Student: What surface of the target, a bacterial acylphosphatase, does this 68-residue minibinder cover?

Target: MITRFRLHIQGKVQGVFYRKSAQIHALSLNLKGWVRNLPDGSVEAEIEGDPEACQAMIQWCRQGPPMAQIRDVAVEEIPVCGDTQFIVRK

Starting binder: EDLLDDDDEEEIREILETYSSEELRRILNYYYRLYERDIKNGRFSRIAYDFYYFFRREALRILREQQQ

In silico complex, binder last:
Amino acid sequence: MITRFRLHIQGKVQGVFYRKSAQIHALSLNLKGWVRNLPDGSVEAEIEGDPEACQAMIQWCRQGPPMAQIRDVAVEEIPVCGDTQFIVRK
Amino acid sequence: EDLLDDDDEEEIREILETYSSEELRRILNYYYRLYERDIKNGRFSRIAYDFYYFFRREALRILREQQQ
């Protein structure tokens, strides 16, 4: 069973290695998708894979790397897309 | 294989140069523990490996300069 989620992460989340840390964590959980910075200072991600791995990733996203300050993580389940990688998008 | 490119390296360096010595030591320890945990559990990632070694090299260089 495969699930997919869209995440919108707000706070002090750019310039703190959030995207690279998210990529590393997602790969360790065998998740696919992407993460990117948004122009308003937030981070957006989509994650796809095993339901338990997705939940673990969402919990990590609420913590982030040490210098991040997370204000909010909005989560929405979305249709599976069939991604084969987890990339940092520009 | 996903290797660090020049843009990734410059971004890492720029961020690290904004940190104090205490912040650099704290974030070095964080990624070191994370990387060792993943290796111990057989969760090797070439992206994590490349990030960790470049990150560690640059952070240690900056720490050494801050001791001047």

Tutor: Its three helices cover a target helix running through Lys20, Ser21, Ile24 and Ser28, plus loops bearing Phe17 and Pro65 to Met67. All structures and binding outcomes here are predictions, with no measured affinities behind them.

Student: Each variant changes the binder and is compared with the current lead, initially the starting design. What about leucine 16 to isoleucine with phenylalanine 51 to methionine?

Tutor: It ranks about the same. Ile16 loses touch with target Phe17, while Met51 keeps target Phe17 and Lys20 but releases Ile24. New contacts elsewhere, including a salt bridge from binder Asp7 to target Lys90, may compensate.

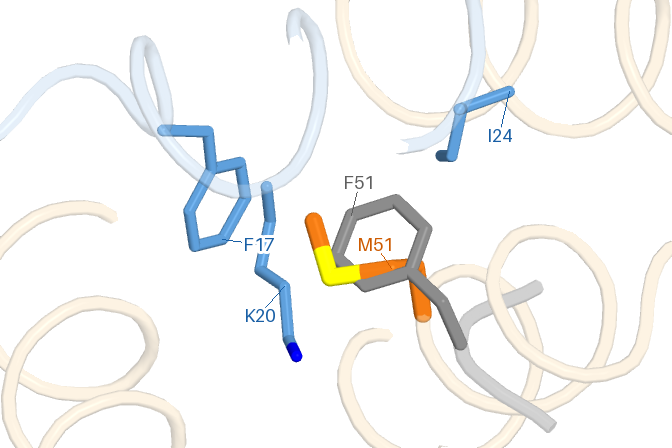
Phenylalanine 51 to methionine near target Phe17, Lys20 and Ile24, with the old side chain gray, the new orange and target residues blue. Each close-up shows one of several predicted models, with close polar atoms joined by dashes; only those that persist from model to model count as bonds in the text.

Student: Tyrosine 31 to serine with isoleucine 47 to methionine?

Tutor: Binding is predicted to weaken. In the current lead, Tyr31 hydrogen-bonds to target Ser21 and Ile47 rests against target Gln23 and Leu27. The variant has no reliable placement; serine may be too short, but either swap could be responsible.

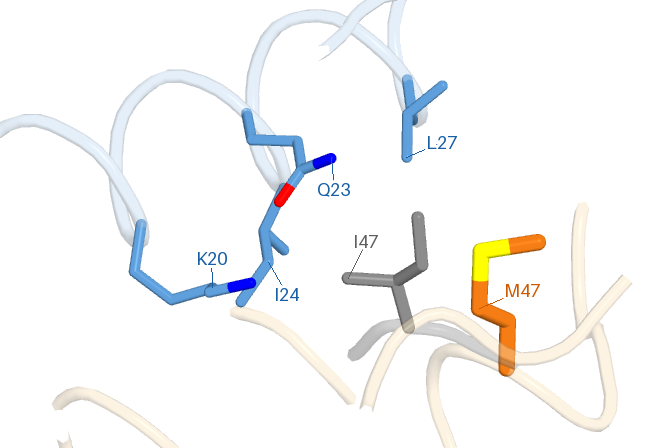
Isoleucine 47 to methionine near target Gln23, Ile24 and Leu27.

Student: Glutamate 11 to aspartate, in the first helix?

Tutor: The ranking hardly moves. The shorter acid loses the salt bridge to target Arg19, while binder Tyr19 gains a hydrogen bond to the backbone of target Gly15. That bridge looks dispensable.

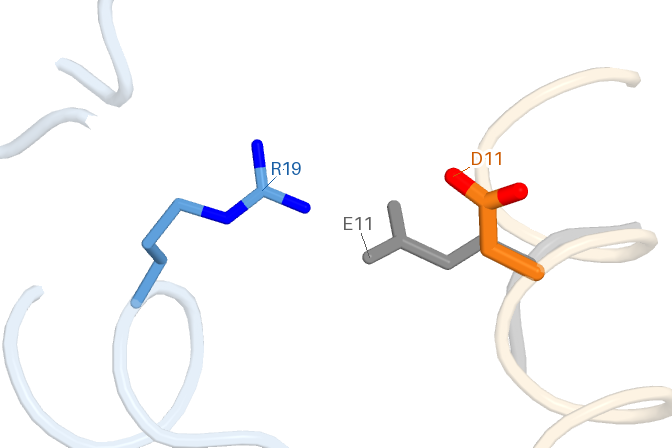
Glutamate 11 to aspartate near target Arg19.

Student: Isoleucine 12 to leucine with phenylalanine 55 to histidine?

Tutor: The calculation disfavors them. Both original residues press against target Phe17, and afterwards no convincing complex forms. A reshaped side chain or a more polar ring could disturb that hydrophobic cluster.

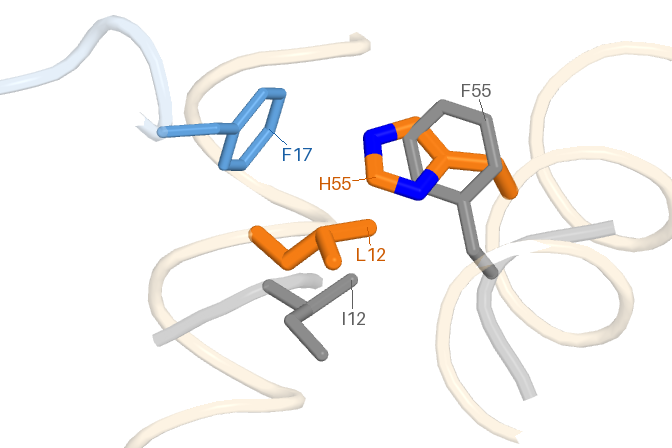
Isoleucine 12 to leucine and phenylalanine 55 to histidine around target Phe17.

Student: Isoleucine 15 to methionine with phenylalanine 51 to proline?

Tutor: This ranks worse, with an uncertain binding position. Ile15 normally covers target Gly15 and Phe17, and Phe51 spans target Phe17, Lys20 and Ile24. Proline may disrupt the third helix, though its effect isn't isolated.

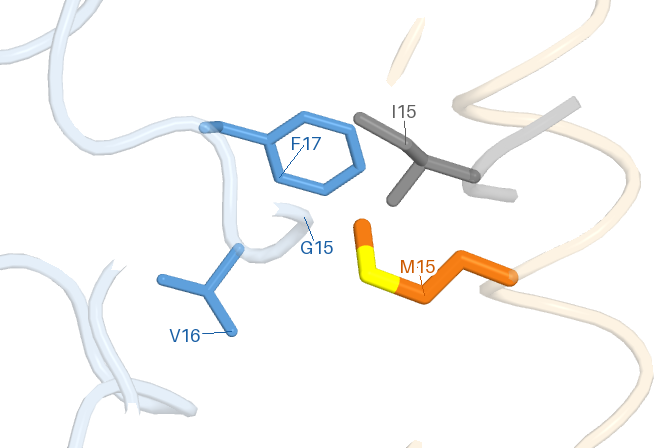
Isoleucine 15 to methionine near target Gly15, Val16 and Phe17.

Student: Isoleucine 47 to phenylalanine with phenylalanine 55 to methionine?

Tutor: Predicted binding is essentially unchanged. Phe47 adds target Lys20 and Ile24 to the existing Gln23 and Leu27 contacts, but Met55 lets go of target Phe17. Gain and loss may cancel.

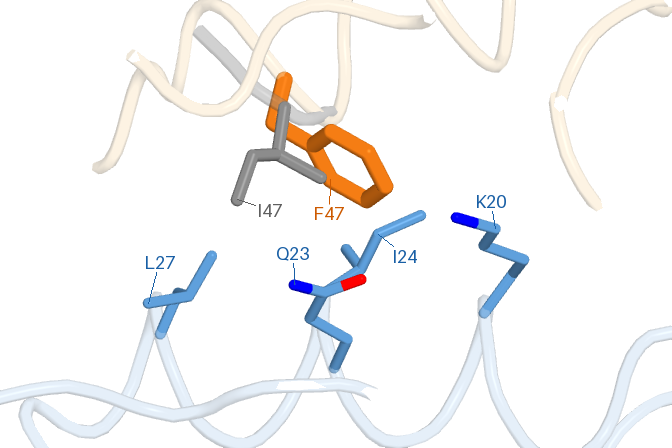
Isoleucine 47 to phenylalanine near target Lys20, Gln23, Ile24 and Leu27.

Student: Aspartate 8 to isoleucine?

Tutor: It ranks level with the current lead. The salt bridge to target Lys20 disappears, and Ile8 finds no lasting partner. Exposed charge pairs often contribute little, since water competes for them.

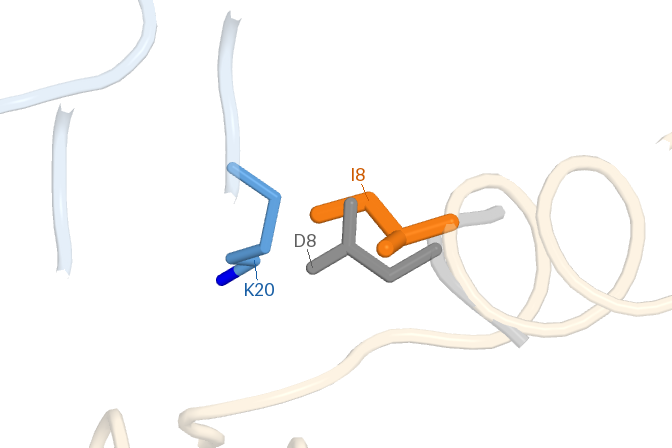
Aspartate 8 to isoleucine near target Lys20.

Student: Leucine 16 to tyrosine?

Tutor: The modelled interaction gets weaker. Leu16 sits against target Phe17, and with tyrosine the binder cannot be placed reliably. Isoleucine's loss of that contact was tolerated, so bulk or the hydroxyl is the likelier problem.

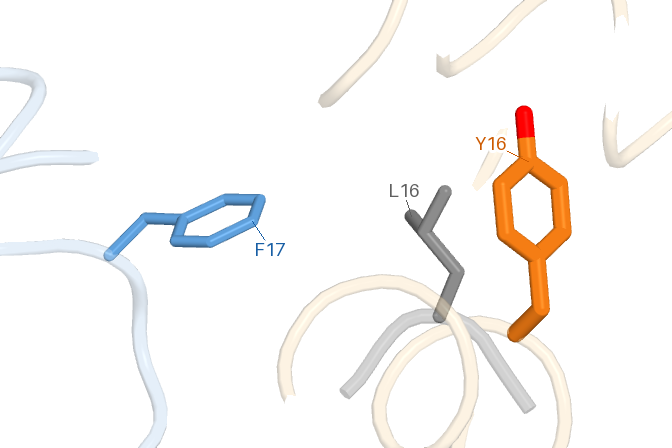
Leucine 16 to tyrosine near target Phe17.

Student: Leucine 3 to alanine with arginine 43 to leucine, both in loops?

Tutor: This variant is predicted to bind better and becomes the current lead. Position 3 has no lasting target contact either way. Leu43 packs against target Ser28, replacing arginine's hydrogen bond to its backbone. Binder Glu11 also gains contacts with target Phe17 while Leu16 loses its own, so the cause is hard to locate.

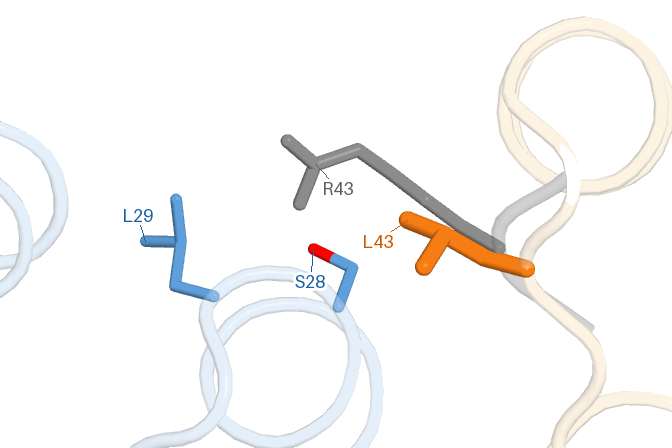
Arginine 43 to leucine near target Ser28 and Leu29.

Student: Serine 21 to asparagine with tyrosine 30 to phenylalanine, in the binder's second helix?

Tutor: The pair ranks worse. Binder position 21 makes no stable target contact with either residue. Phe30 keeps target Pro65 and Pro66 but loses tyrosine's hydrogen bond to target Trp60. That loss might matter, or asparagine might unsettle the helix.

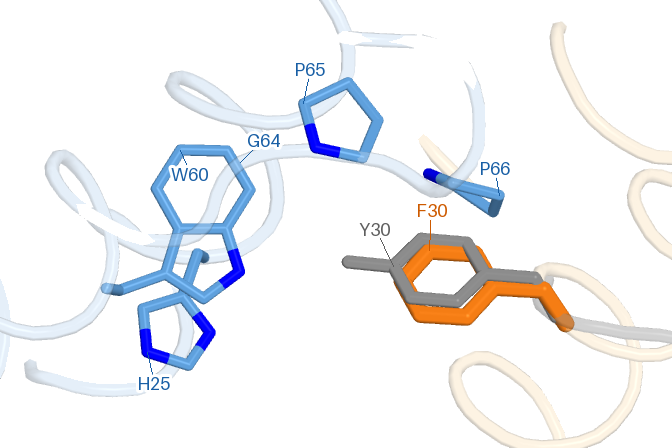
Tyrosine 30 to phenylalanine near target Trp60, Pro65 and Pro66.

Student: Tyrosine 30 to glutamate with arginine 37 to lysine?

Tutor: Predicted binding is far worse, and no dependable arrangement emerges. Glutamate puts a charge where a ring met the target's prolines, while lysine may not reproduce Arg37's hydrogen bond to target Ser28.

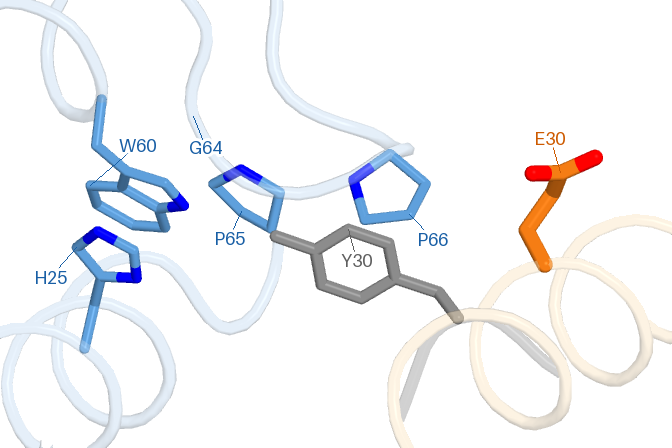
Tyrosine 30 to glutamate near target Trp60, Pro65 and Pro66.

Student: Tyrosine 30 to leucine with tyrosine 31 to asparagine?

Tutor: The calculation strongly disfavors this, leaving the binder's position unresolved. Two neighboring rings go at once, one from the target's prolines and one from target Phe17 and Ser21. Smaller replacements probably leave gaps.

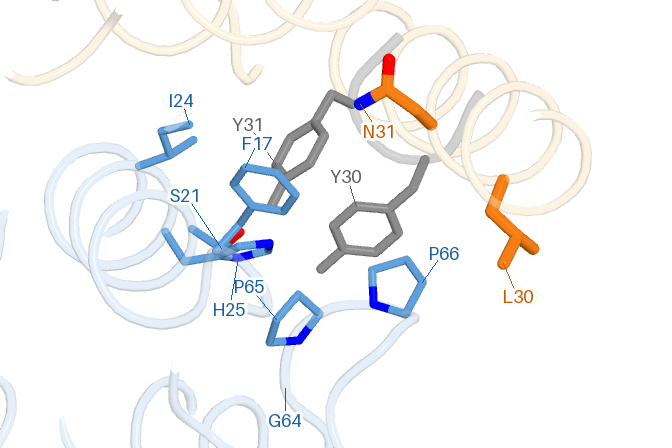
Tyrosine 30 to leucine and tyrosine 31 to asparagine near target Phe17, Ser21, Pro65 and Pro66.

Student: Tyrosine 30 to methionine alone?

Tutor: It ranks far worse, without a trustworthy complex. This isolates position 30: a flexible hydrophobic chain apparently cannot replace the ring beside target Trp60, Pro65 and Pro66. Flat aromatic faces generally stack well against proline.

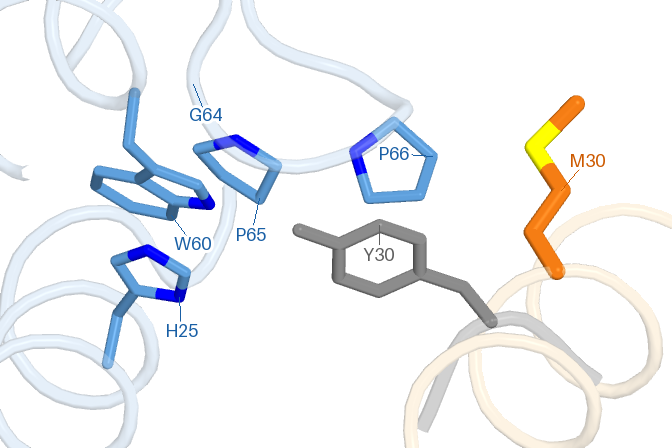
Tyrosine 30 to methionine near target Trp60, Pro65 and Pro66.

Student: Glutamate 23 to glutamine with aspartate 38 to phenylalanine?

Tutor: The modelled interaction gets stronger, and both swaps join the current lead. Position 23 still touches target Met67. Asp38 only grazed target Ile24 and Ser28, whereas Phe38 settles against both and Leu27. Covering that hydrophobic patch plausibly helps, though neither swap is tested alone. Binder Asp7 and Asp8 lose their salt bridges despite the improvement.

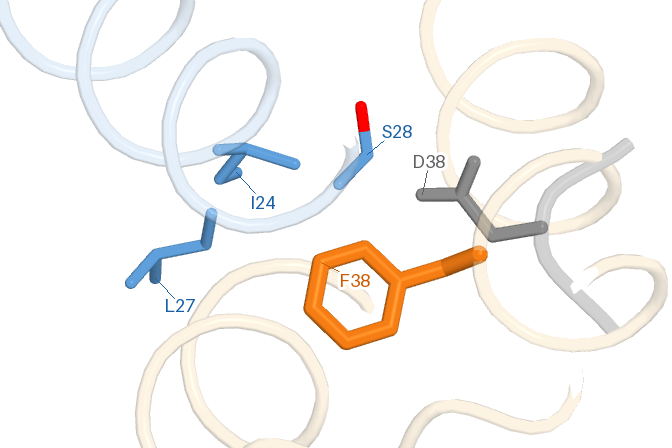
Aspartate 38 to phenylalanine near target Ile24, Leu27 and Ser28.

Student: Phenylalanine 51 to tyrosine with phenylalanine 54 to tyrosine?

Tutor: These are predicted to weaken binding. Tyr51 holds target Lys20 and Ile24 but loses Phe17, and binder Ile47 slips off target Leu27. Position 54 stays without a regular target contact. The hydroxyls may fit poorly in nonpolar surroundings.

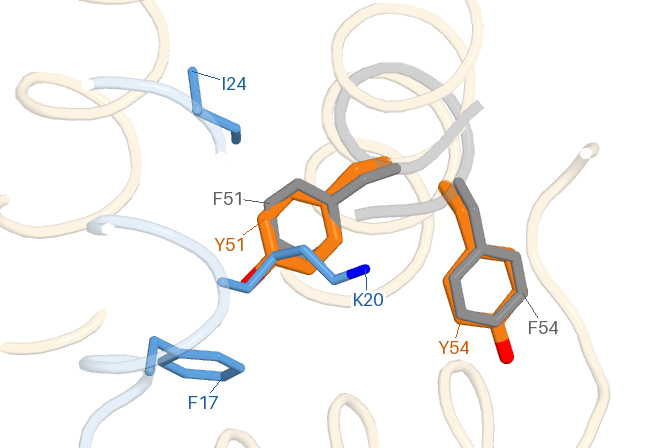
Phenylalanine 51 to tyrosine and phenylalanine 54 to tyrosine, with target Phe17, Lys20 and Ile24.

Student: Tyrosine 30 to phenylalanine by itself?

Tutor: The calculation favors it, making this the current lead. The hydrogen bond goes, but the ring now nestles against target Ser21, Trp60 and Gly64 as well as both prolines. Binder Phe51 loses target Phe17. The earlier setback with this swap may therefore reflect the accompanying asparagine, or the different background.

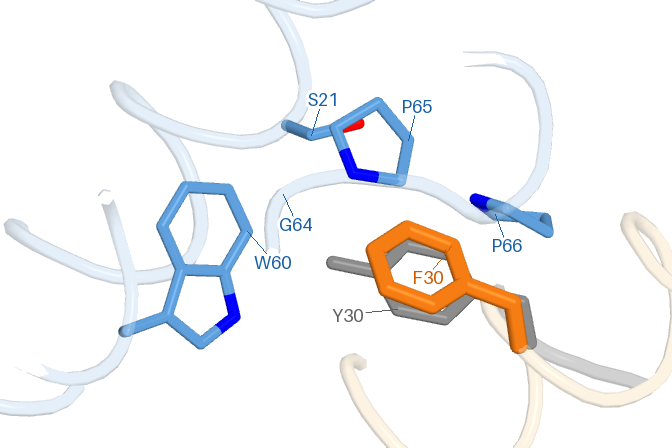
Tyrosine 30 to phenylalanine near target Ser21, Trp60, Gly64, Pro65 and Pro66.

Student: Isoleucine 12 to valine with tyrosine 31 to phenylalanine?

Tutor: This ranks better and takes over as the current lead. Val12 still touches target Phe17. Phe31 gives up hydrogen bonds to target Ser21 and the Phe17 backbone, keeps packing against both, and adds Ile24. Nonpolar fit may outweigh those bonds, although valine could contribute.

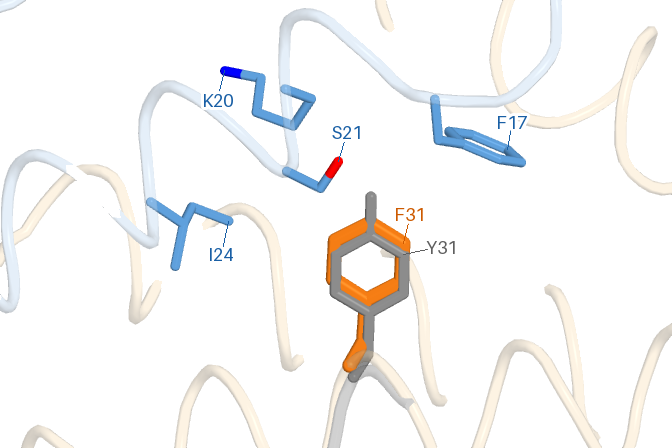
Tyrosine 31 to phenylalanine near target Phe17, Ser21 and Ile24.

Student: Glutamate 11 to methionine with phenylalanine 51 to glutamate?

Tutor: The modelled interaction gets much weaker. Met11 merely brushes target Arg19, a former salt-bridge partner. Glu51 abandons target Lys20 and Ile24, and binder Phe30 loses target Trp60 and Gly64. Losing the bridge was tolerated earlier, so the charge at 51 is the likelier cause.

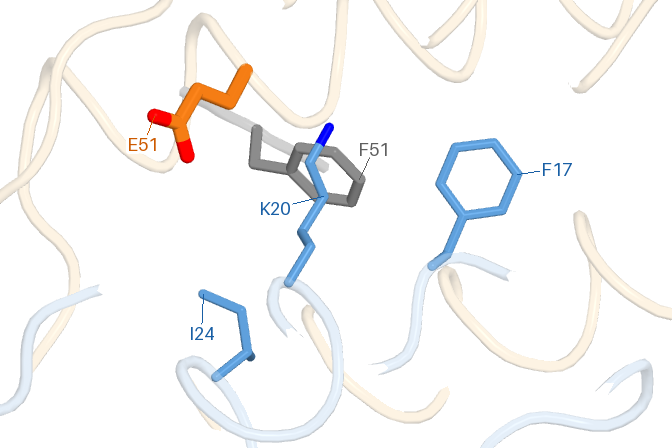
Phenylalanine 51 to glutamate near target Phe17, Lys20 and Ile24.

Student: Leucine 16 to alanine with phenylalanine 30 to valine?

Tutor: It is predicted to bind far worse, with no credible placement. Both side chains shrink, probably withdrawing support from target Phe17 and the pocket by Trp60 and the prolines. That fits the other nonaromatic swaps at 30, though alanine may share responsibility.

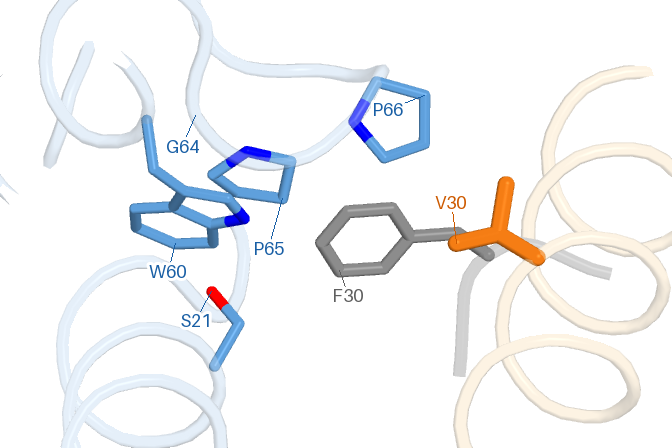
Phenylalanine 30 to valine, overlaid on the earlier design's pose, near target Ser21, Trp60, Pro65 and Pro66.

Student: Which design comes out best overall?

Tutor: The current lead, carrying Ala3, Val12, Gln23, Phe30, Phe31, Phe38 and Leu43. It ranks far better than the start, with a confidently predicted interface.

Final binder: EDALDDDDEEEVREILETYSSEQLRRILNFFYRLYERFIKNGLFSRIAYDFYYFFRREALRILREQQQ

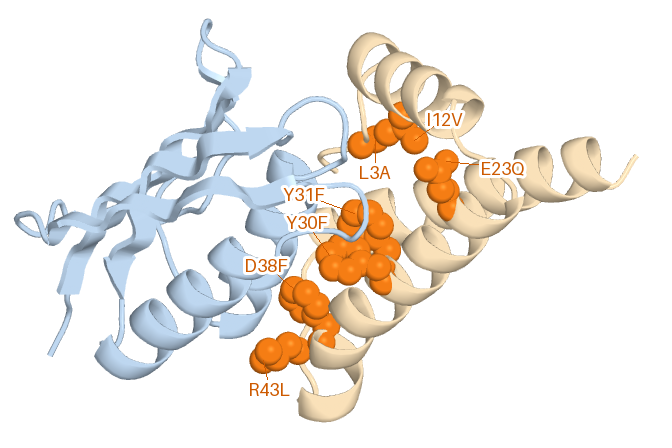
The final complex, with the target pale blue, the binder pale orange and side chains differing from the start as orange spheres.

Student: So what does this target want from a binder?

Tutor: The predictions favor broad hydrophobic coverage. Binder position 30 has the clearest preference: an aromatic ring, best phenylalanine, against target Trp60, Pro65 and Pro66. Phenylalanines at 31 and 38 cover the target helix from Ser21 to Ser28, though each arrived with another swap. Position 51 suits a large nonpolar side chain over target Lys20 and Ile24. Aliphatic residues at binder 12, 15, 16 and 27 surround target Phe17, joined by Tyr19 and Phe55.

Individual salt bridges from binder 8 and 11 appear optional. The calculations argue against nonaromatic residues at 30 and tyrosine at 16 and, less directly, against small polar residues at 31 and proline, tyrosine or glutamate at 51.